# Mutating an antibody Fv against flagellar protein FliT

Target, FliT from an unclassified Nitrospira: MIGVIADGEIRRDELERLTVSARDAAEQGRWDLVDECYRLRDIAMQGASIPRQDAERMLSSDRQVQERALVAKAAVAELLRESQAVRLRLSRLRHGAGTMGTIDRKA

Starting Fv, numbered sequentially along each chain: VH: DVQLQESGPSLVKPSQTLSLTCSVTGDSITNDFWSWIRKFPGNRLEYMGFVDPHGFTVYNPSLKSRISITRDTSKNQYYLDLNSVTTEDTATYYCANRLGDYWGQGTLVTVSA VL: DIVLTQSPATLSVTPGNSVSLSCRASQSVSNYLHWYQQKSHESPRLLIKYATKLESGIPSRFSGSGSGTDFTLSINSVETEDFGMYFCQQIYGFILTFGGGTKLEIK

Computed backbone of the complex, before any changes:
């Protein structure tokens, strides 16, 4: 196999396996592996004809991954808000009134 | 605290099969993509292939007819078999996860009559 | 086949000075480019992920830049422990490829 996969050399079950692997990685919180699975799937799909039913199952699985990503992002955002509140309290103890910093970061 | 360790013979005769084991501790091999990489004399690195979390394998086309990567999830090990070796297969062999966070120490395999 | 060309092949530097190492890809790999350090008798050590992201535990004097086909690893104020081989690696395709390496040596 080469770095670019030709049309027709990837079976439908391989696309499904990458889709399931992405979902499993999301359940583990391994977002680097989710990106890896989807990138490999995108490469495997280049030029391929995908039956509607397969595409619908893949999209349904992808929505589950998106939902898990949103939950994980919300949890990180809550931790960041708590950290900012602690920093604000420490600033008030030192200086009376503090300035709150904002951090925007993908988890 | 994931650790990888290669094991296997250091000397293999031409035309034989080179067989290596990667033992993984600190995580299940079902939780990542696991690779074999080799480094030739002269510092050239070659990616040999990987096994995915479900046991599916992808091989470098240059090795496709000769390479097999397998695993045993109960032992948390994965394996390299390279058939019909020649002296050009002399290299240091590494196991690693695909994203490159974890590498074994490497094991030098010499192919010599 | 995605070919990575590293230059220079050897780079001599006095400790304390800064250097830049180049990696060029034969086709776009977006930001899917990693940098490794490998010292004698050691395994590769991941320095930079996804072109620009410093790996945990790597000194901040290391940085990466670029996208697409043209990538740079920069080392500010080279230290004696930094001498050794440096490899770029694309992780875009199914089969990963490595550059030929740059040897960083004391001047």
């Amino acid at each position: 196999m080469i770095g670019v996969i030709a049309d027709g050399e990837i079976r439908r079950d391989e696309l499904e396996r990458l889709t399931v692997s992405a979902r499993d990685a999301a359940e583990q919180g391994r977002w680097d592996l989710v990106d890896e699975c989807y990138r490999l799937r995108d490469i495997a799909m280049q030029g391929a004809s995908i039956p509607r039913q397969d595409a619908e199952r893949m999209l349904s699985s992808d929505r589950q991954v998106q939902e898990r990503a949103l939950v994980a992002k919300a949890a990180v955002a809550e931790l960041l808000r708590e950290s900012q509140a602690v920093r604000l309290r420490l600033s008030r103890l030192r200086h009376g009134a503090g300035t709150m910093g904002t951090i925007d970061r993908k988890a | 605290d994931v650790q990888l360790q290669e094991s296997g013979p250091s000397l293999v005769k031409p035309s034989q099969t080179l067989s290596l084991t990667c033992s993984v501790t600190g995580d299940s091999i079902t939780n990542d993509f696991w690779s074999w990489i080799r480094k030739f004399p002269g510092n050239r690195l070659e990616y040999m292939g990987f096994v995915d979390p479900h046991g599916f394998t992808v091989y470098n086309p240059s090795l496709k007819s000769r390479i097999s990567i397998t695993r045993d999830t109960s032992k948390n090990q994965y394996y390299l078999d390279l058939n019909s070796v020649t002296t050009e297969d002399t290299a240091t062999y590494y196991c690693a996860n695909r994203l490159g966070d974890y590498w074994g120490q490497g094991t030098l395999v010499t192919v010599s009559a | 086949d995605i070919v990575l060309t590293q230059s220079p092949a050897t780079l001599s530097v006095t400790p304390g000075n800064s250097v830049s190492l180049s990696c060029r890809a034969s086709q776009s790999v977006s930001n899917y480019l990693h940098w490794y350090q490998q010292k004698s008798h050691e395994s590769p050590r991941l320095l930079i992920k996804y072109a620009t992201k410093l790996e945990s535990g790597i000194p901040s004097r290391f940085s990466g830049s670029g996208s697409g086909t043209d990538f740079t690893l920069s080392i500010n104020s080279v230290e004696t422990e930094d001498f050794g081989m440096y490899f770029c690696q694309q992780i875009y395709g199914f089969i990963l490829t490595f550059g030929g390496g740059t040897k960083l040596e004391i001047k």

All structures and outcomes here come from computation, not from an assay.

## Mutant 1

Problem: How does heavy F33->V and Y59->W with light Y50->Q and G93->A compare in predicted affinity with the reference, initially the starting Fv?

Solution: It falls far short, and no reliable pose emerges. Only heavy F33 is firmly engaged beforehand, against target L33, C37 and L40. Valine may underfill that hydrophobic patch, though its effect is not isolated.

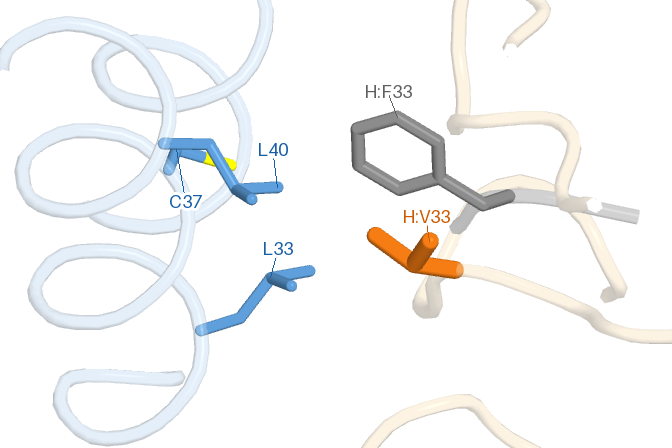
Heavy F33->V beside target L33, C37 and L40, with the old side chain gray, the new orange and the target's residues blue. The close-ups each come from a single predicted structure, whose polar contacts are dashed; the description keeps to bonds found in a majority of the models.

## Mutant 2

Problem: Is heavy H54->L predicted to gain or lose affinity?

Solution: It is predicted to lose affinity. Histidine hydrogen-bonds to target S21, whereas leucine rests on target R17 and V20. Nonpolar contact apparently cannot replace that bond.

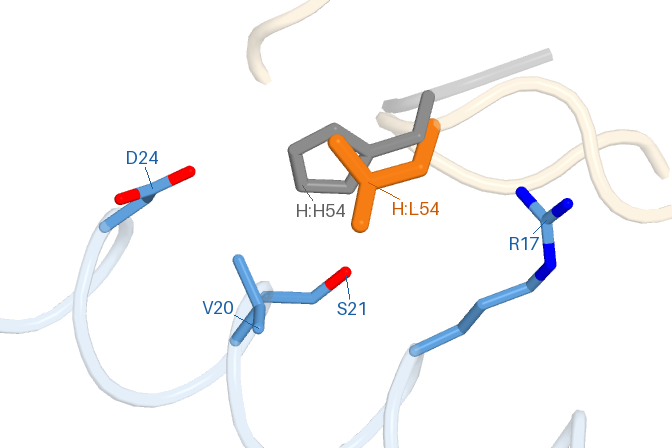
Heavy H54->L beside target R17, V20, S21 and D24.

## Mutant 3

Problem: Does light F94->L favour or disfavour modelled binding?

Solution: It favours it, and this mutant becomes the reference. Phenylalanine lies against target I5, L40 and I43; leucine only grazes L40 and I43. The benefit may be indirect, since heavy N31 gains a hydrogen bond to target Q28 and heavy F50 now meets target L40.

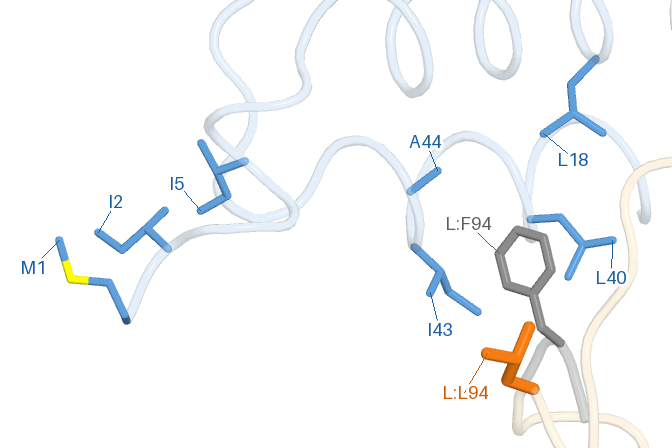
Light F94->L beside target I5, L40 and I43.

## Mutant 4

Problem: In which direction do heavy F33->Y and F50->Y push predicted binding?

Solution: Steeply downward, leaving no dependable pose. In the reference, heavy F33 nestles among target L18, L33, C37 and L40, and heavy F50 also touches L40. Burying hydroxyls on this nonpolar surface is probably costly, though either mutation could be responsible.

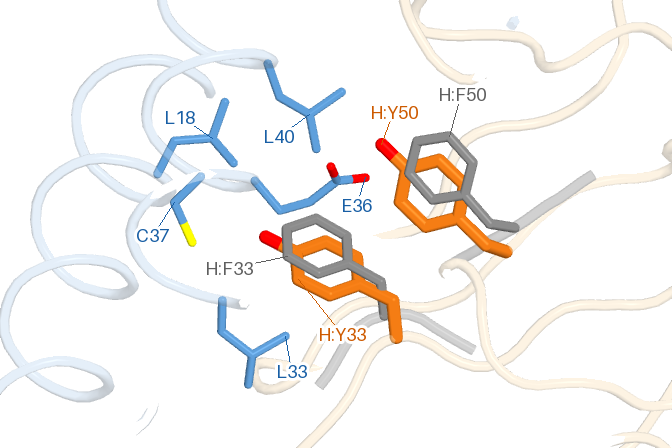
Heavy F33->Y and F50->Y beside target L18, L33, C37 and L40.

## Mutant 5

Problem: How does heavy D32->G, F33->M and R98->P with light Y32->S compare with the reference?

Solution: Its predicted affinity is far lower, and its placement uncertain. Gone are the side chains that form salt bridges from heavy D32 to target R30 and from heavy R98 to target E36. So are the heavy F33 ring on the hydrophobic patch and the light Y32 ring on target R39. Any of these losses could matter.

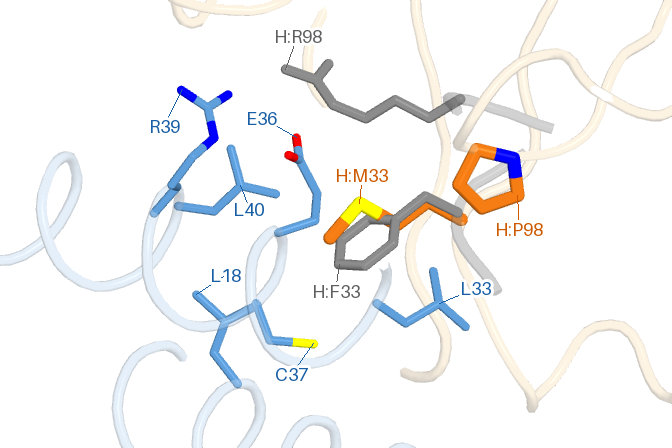
Heavy F33->M and R98->P, laid onto the earlier design's pose, beside target L33, E36, R39 and L40.

## Mutant 6

Problem: Assess whether heavy N31->T is likely to gain or lose affinity.

Solution: Likely neither; predicted affinity holds, and the reference stays. Threonine trades a hydrogen bond to target Q28 for packing against it, suggesting that bond is dispensable.

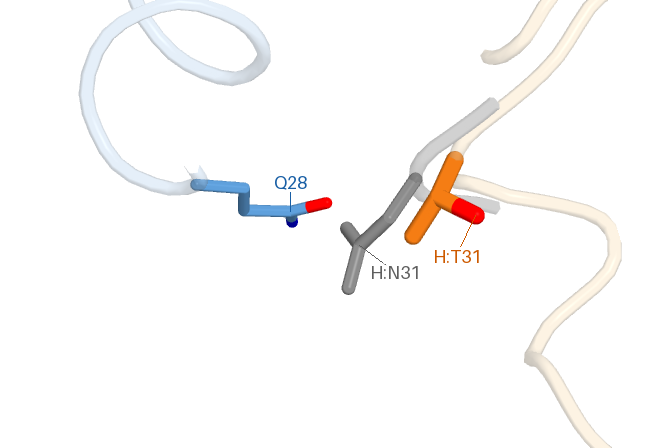
Heavy N31->T beside target Q28.

## Mutant 7

Problem: Does light Y32->D favour or disfavour computed binding?

Solution: It disfavours it. Tyrosine hydrogen-bonds to target D35 and leans on target R39, while aspartate scarcely reaches R39. Opposite charge seems a poor substitute for the ring's reach, and target D35 may repel the new carboxylate.

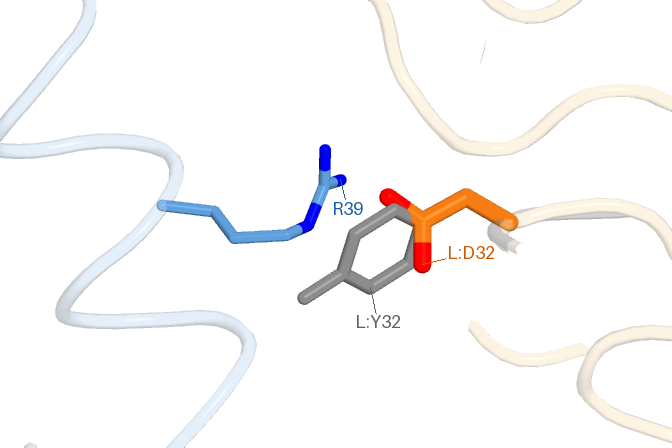
Light Y32->D beside target R39, with the old binder laid onto the new pose.

## Mutant 8

Problem: Which way does heavy F56->Y with light Y32->F, Y50->F and Y92->P push predicted binding?

Solution: Sharply downward. Light F32 cannot hydrogen-bond to target D35, light F50 loses a faint touch on target D32, and heavy F50 leaves target L40. However, light P92 keeps the backbone bond to target R39, and heavy Y56 retains target E14 while adding R17. These modest changes do not clearly explain so large a drop.

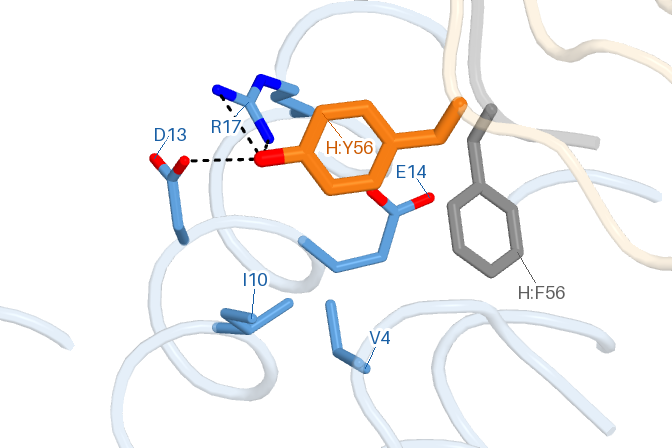
Heavy F56->Y beside target E14 and R17.

## Mutant 9

Problem: How does heavy P53->F with light L94->V compare with the reference in predicted affinity?

Solution: It outperforms the reference and replaces it. Proline only brushes target S21, whereas phenylalanine spreads across target S21, D24, A25, L33 and C37. Light V94 also sits more snugly than leucine, against target I10, L40 and I43. The added packing plausibly outweighs losing heavy N31's bond to target Q28 and heavy F50's contact with target L40.

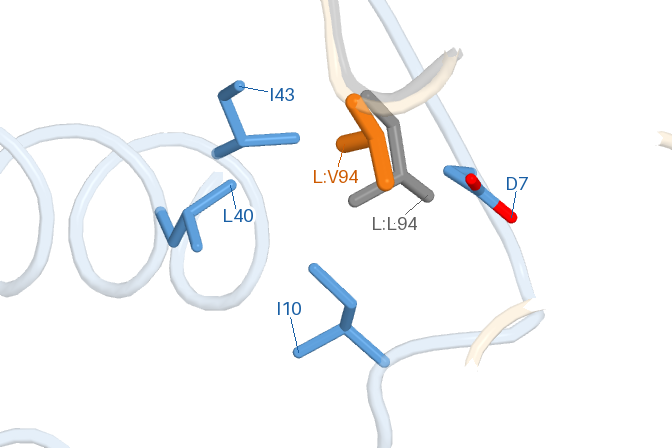
Light L94->V beside target I10, L40 and I43, with the old binder laid onto the new pose.

## Mutant 10

Problem: Should heavy L99->Y and Y102->F with light Y92->Q and G93->V gain or lose affinity?

Solution: A large loss is predicted, with no trustworthy pose. In the reference, heavy L99 fits against target D32, L33 and E36, light Y92 and G93 adjoin target R39, and heavy Y102 makes no consistent contact. Extra bulk at heavy 99 or light 93 may crowd the interface.

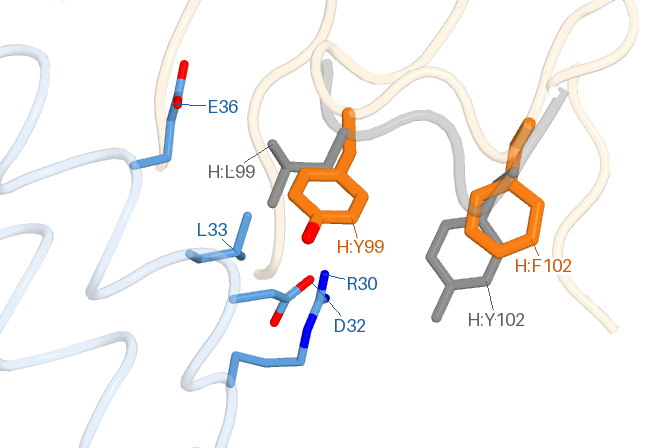
Heavy L99->Y and Y102->F with target R30, D32, L33 and E36.

## Mutant 11

Problem: Do light Y50->D and V94->I favour or disfavour modelled binding?

Solution: Neither, it seems, so the reference stands. Aspartate gives up only a glancing contact with target D32. Isoleucine keeps target I10 and I43 while exchanging L40 for G8 and E9, apparently an even trade.

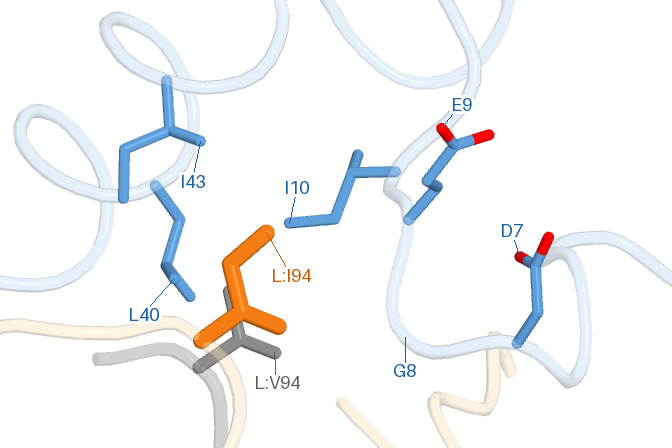
Light V94->I beside target G8, E9, I10 and I43.

## Mutant 12

Problem: In which direction does light V94->Y push predicted binding?

Solution: Nowhere much; the reference is kept. The pose shifts, and tyrosine leaves target I10, retains L40 and I43, and hydrogen-bonds to target E14 and the L40 backbone. The new bonds may merely repay the cost of stripping water from these polar groups.

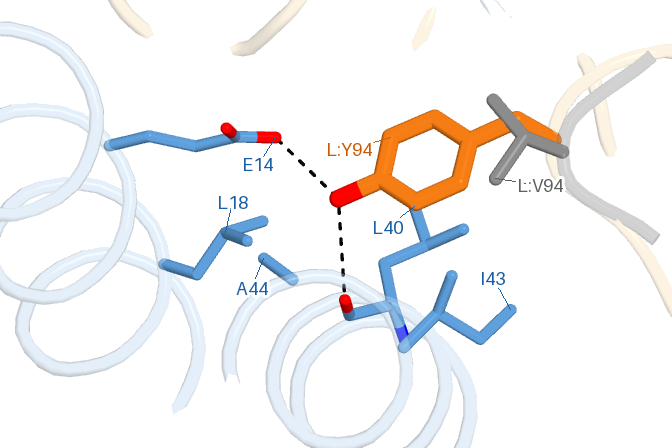
Light V94->Y beside target E14, L40 and I43, with the old binder laid onto the new pose.

## Mutant 13

Problem: How does heavy N31->S and F56->K with light I91->K and Y92->Q compare with the reference?

Solution: It has higher predicted affinity and becomes the reference. In a shifted pose, heavy K56 leaves target I10 and E14 to lie along R17 despite their like charges, and heavy D52 gains a salt bridge to that arginine. Heavy S31 makes a backbone hydrogen bond to target Q28. Light K91 adds contact with acidic target E36, and both light positions keep their backbone bonds to target R39. Better charge pairing may contribute, but no single mutation can be credited.

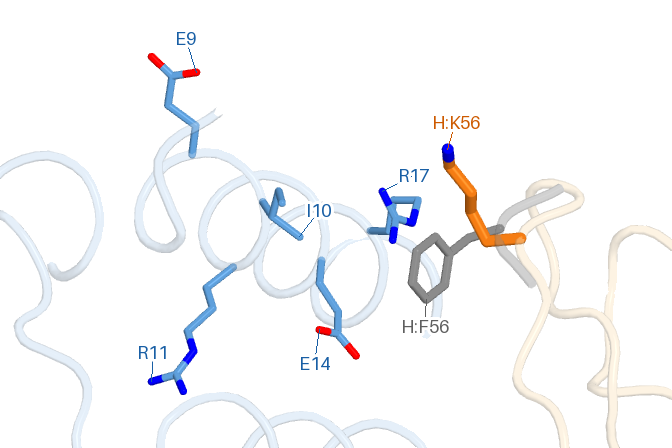
Heavy F56->K beside target I10, E14 and R17.

## Mutant 14

Problem: Is heavy D32->F, F53->H and R98->H with light Q92->Y expected to gain or lose affinity?

Solution: It is expected to lose heavily, and cannot be placed with confidence. The side chains forming salt bridges to target R30 and E36 are replaced, and heavy 53 becomes more polar where it meets target L33 and C37. These seem likelier causes than light Y92, which earlier references carry.

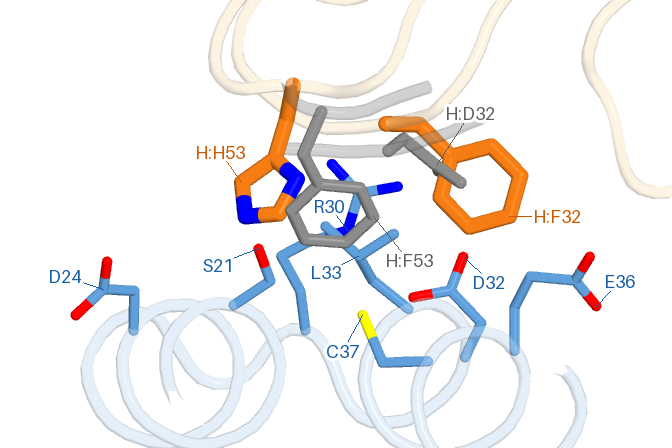
Heavy F53->H and D32->F beside target S21, R30, L33 and C37.

## Mutant 15

Problem: Does heavy L99->M favour or disfavour computed binding?

Solution: Apparently neither, and leucine stays. Methionine, similarly sized and nonpolar, covers the same target D32, L33 and E36. Elsewhere, heavy V58 reaches target M1, while heavy F53 and R98 lose packing with target L33 and E36, respectively.

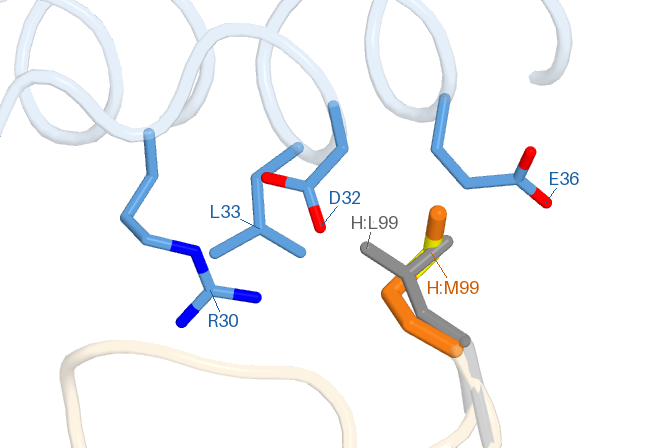
Heavy L99->M beside target D32, L33 and E36.

## Mutant 16

Problem: Which way does heavy F53->L push predicted binding?

Solution: Downward. Leucine only skims target S21, D24 and L33 and misses C37, all of which phenylalanine covers. Heavy F33 also loses target L18, and heavy H54 its bond to the target R17 backbone. The broad ring probably both fills this surface and steadies its neighbours.

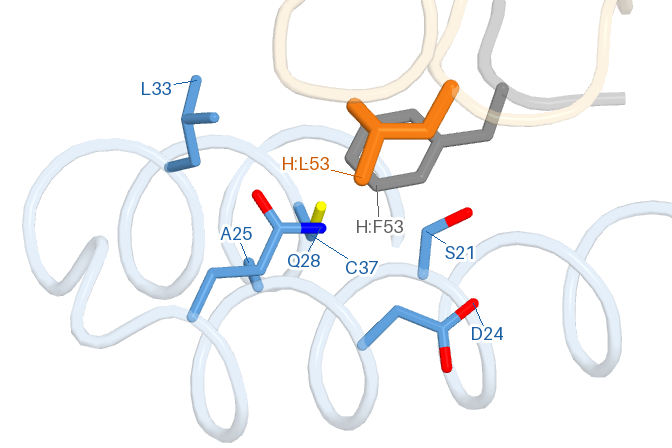
Heavy F53->L beside target S21, D24, L33 and C37.

## Mutant 17

Problem: How does heavy D52->H compare with the reference in predicted affinity?

Solution: It falls short. Histidine gives up the salt bridge to target R17 and settles on target L18, which heavy F33 no longer touches. Heavy H54 also loses its bond to the R17 backbone. New packing on target E36 and L40 elsewhere apparently cannot compensate.

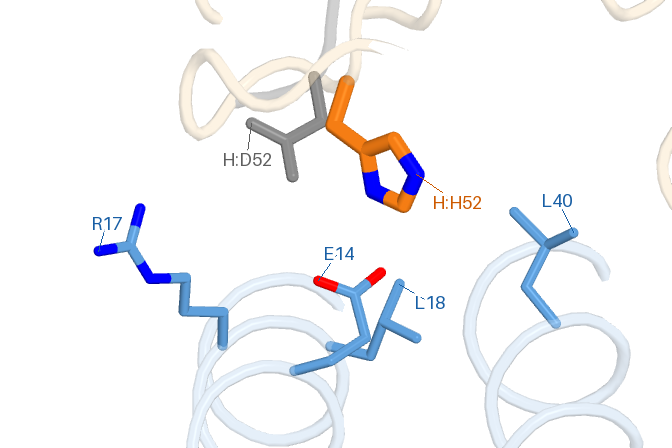
Heavy D52->H beside target E14, R17, L18 and L40.

## The resulting design

Mutant 13 is best overall, with predicted binding far better than the start's. It carries heavy N31->S, P53->F and F56->K, and light I91->K, Y92->Q and F94->V.

Final sequence: VH: DVQLQESGPSLVKPSQTLSLTCSVTGDSITSDFWSWIRKFPGNRLEYMGFVDFHGKTVYNPSLKSRISITRDTSKNQYYLDLNSVTTEDTATYYCANRLGDYWGQGTLVTVSA VL: DIVLTQSPATLSVTPGNSVSLSCRASQSVSNYLHWYQQKSHESPRLLIKYATKLESGIPSRFSGSGSGTDFTLSINSVETEDFGMYFCQQKQGVILTFGGGTKLEIK

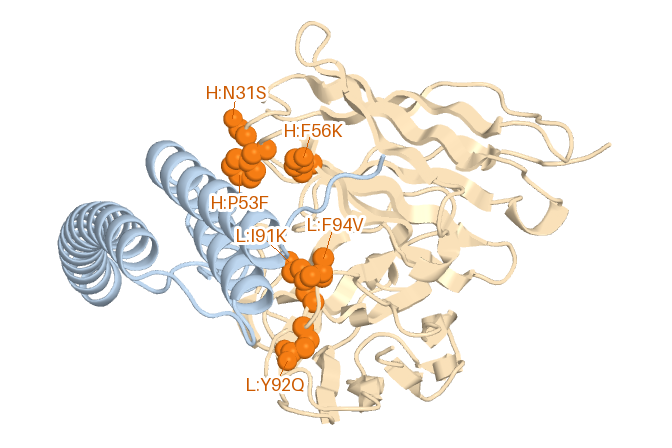
The final complex, target pale blue and binder pale orange, with side chains that differ from the start as orange spheres.

## What FliT wants from a binder

The predictions favour a nonpolar core with polar partners around it. Phenylalanines at heavy 33 and 53 together cover target L18, L33, C37 and L40, supported by leucine or methionine at heavy 99. Heavy D32, D52 and R98 pair with target R30, R17 and E36, respectively, and heavy H54 hydrogen-bonds to target S21. Target R39 is held by the light Y32 ring and the backbone of light 91 and 92. Heavy 31 accepts small polar residues, and light 94 accepts valine, isoleucine or tyrosine.

Single mutations argue against leucine at heavy 53 or 54, histidine at heavy 52 and aspartate at light 32. Replacing heavy F33, or heavy D32 and R98 together, always accompanies a large predicted loss, so these are best preserved, although that evidence comes only from combined mutations.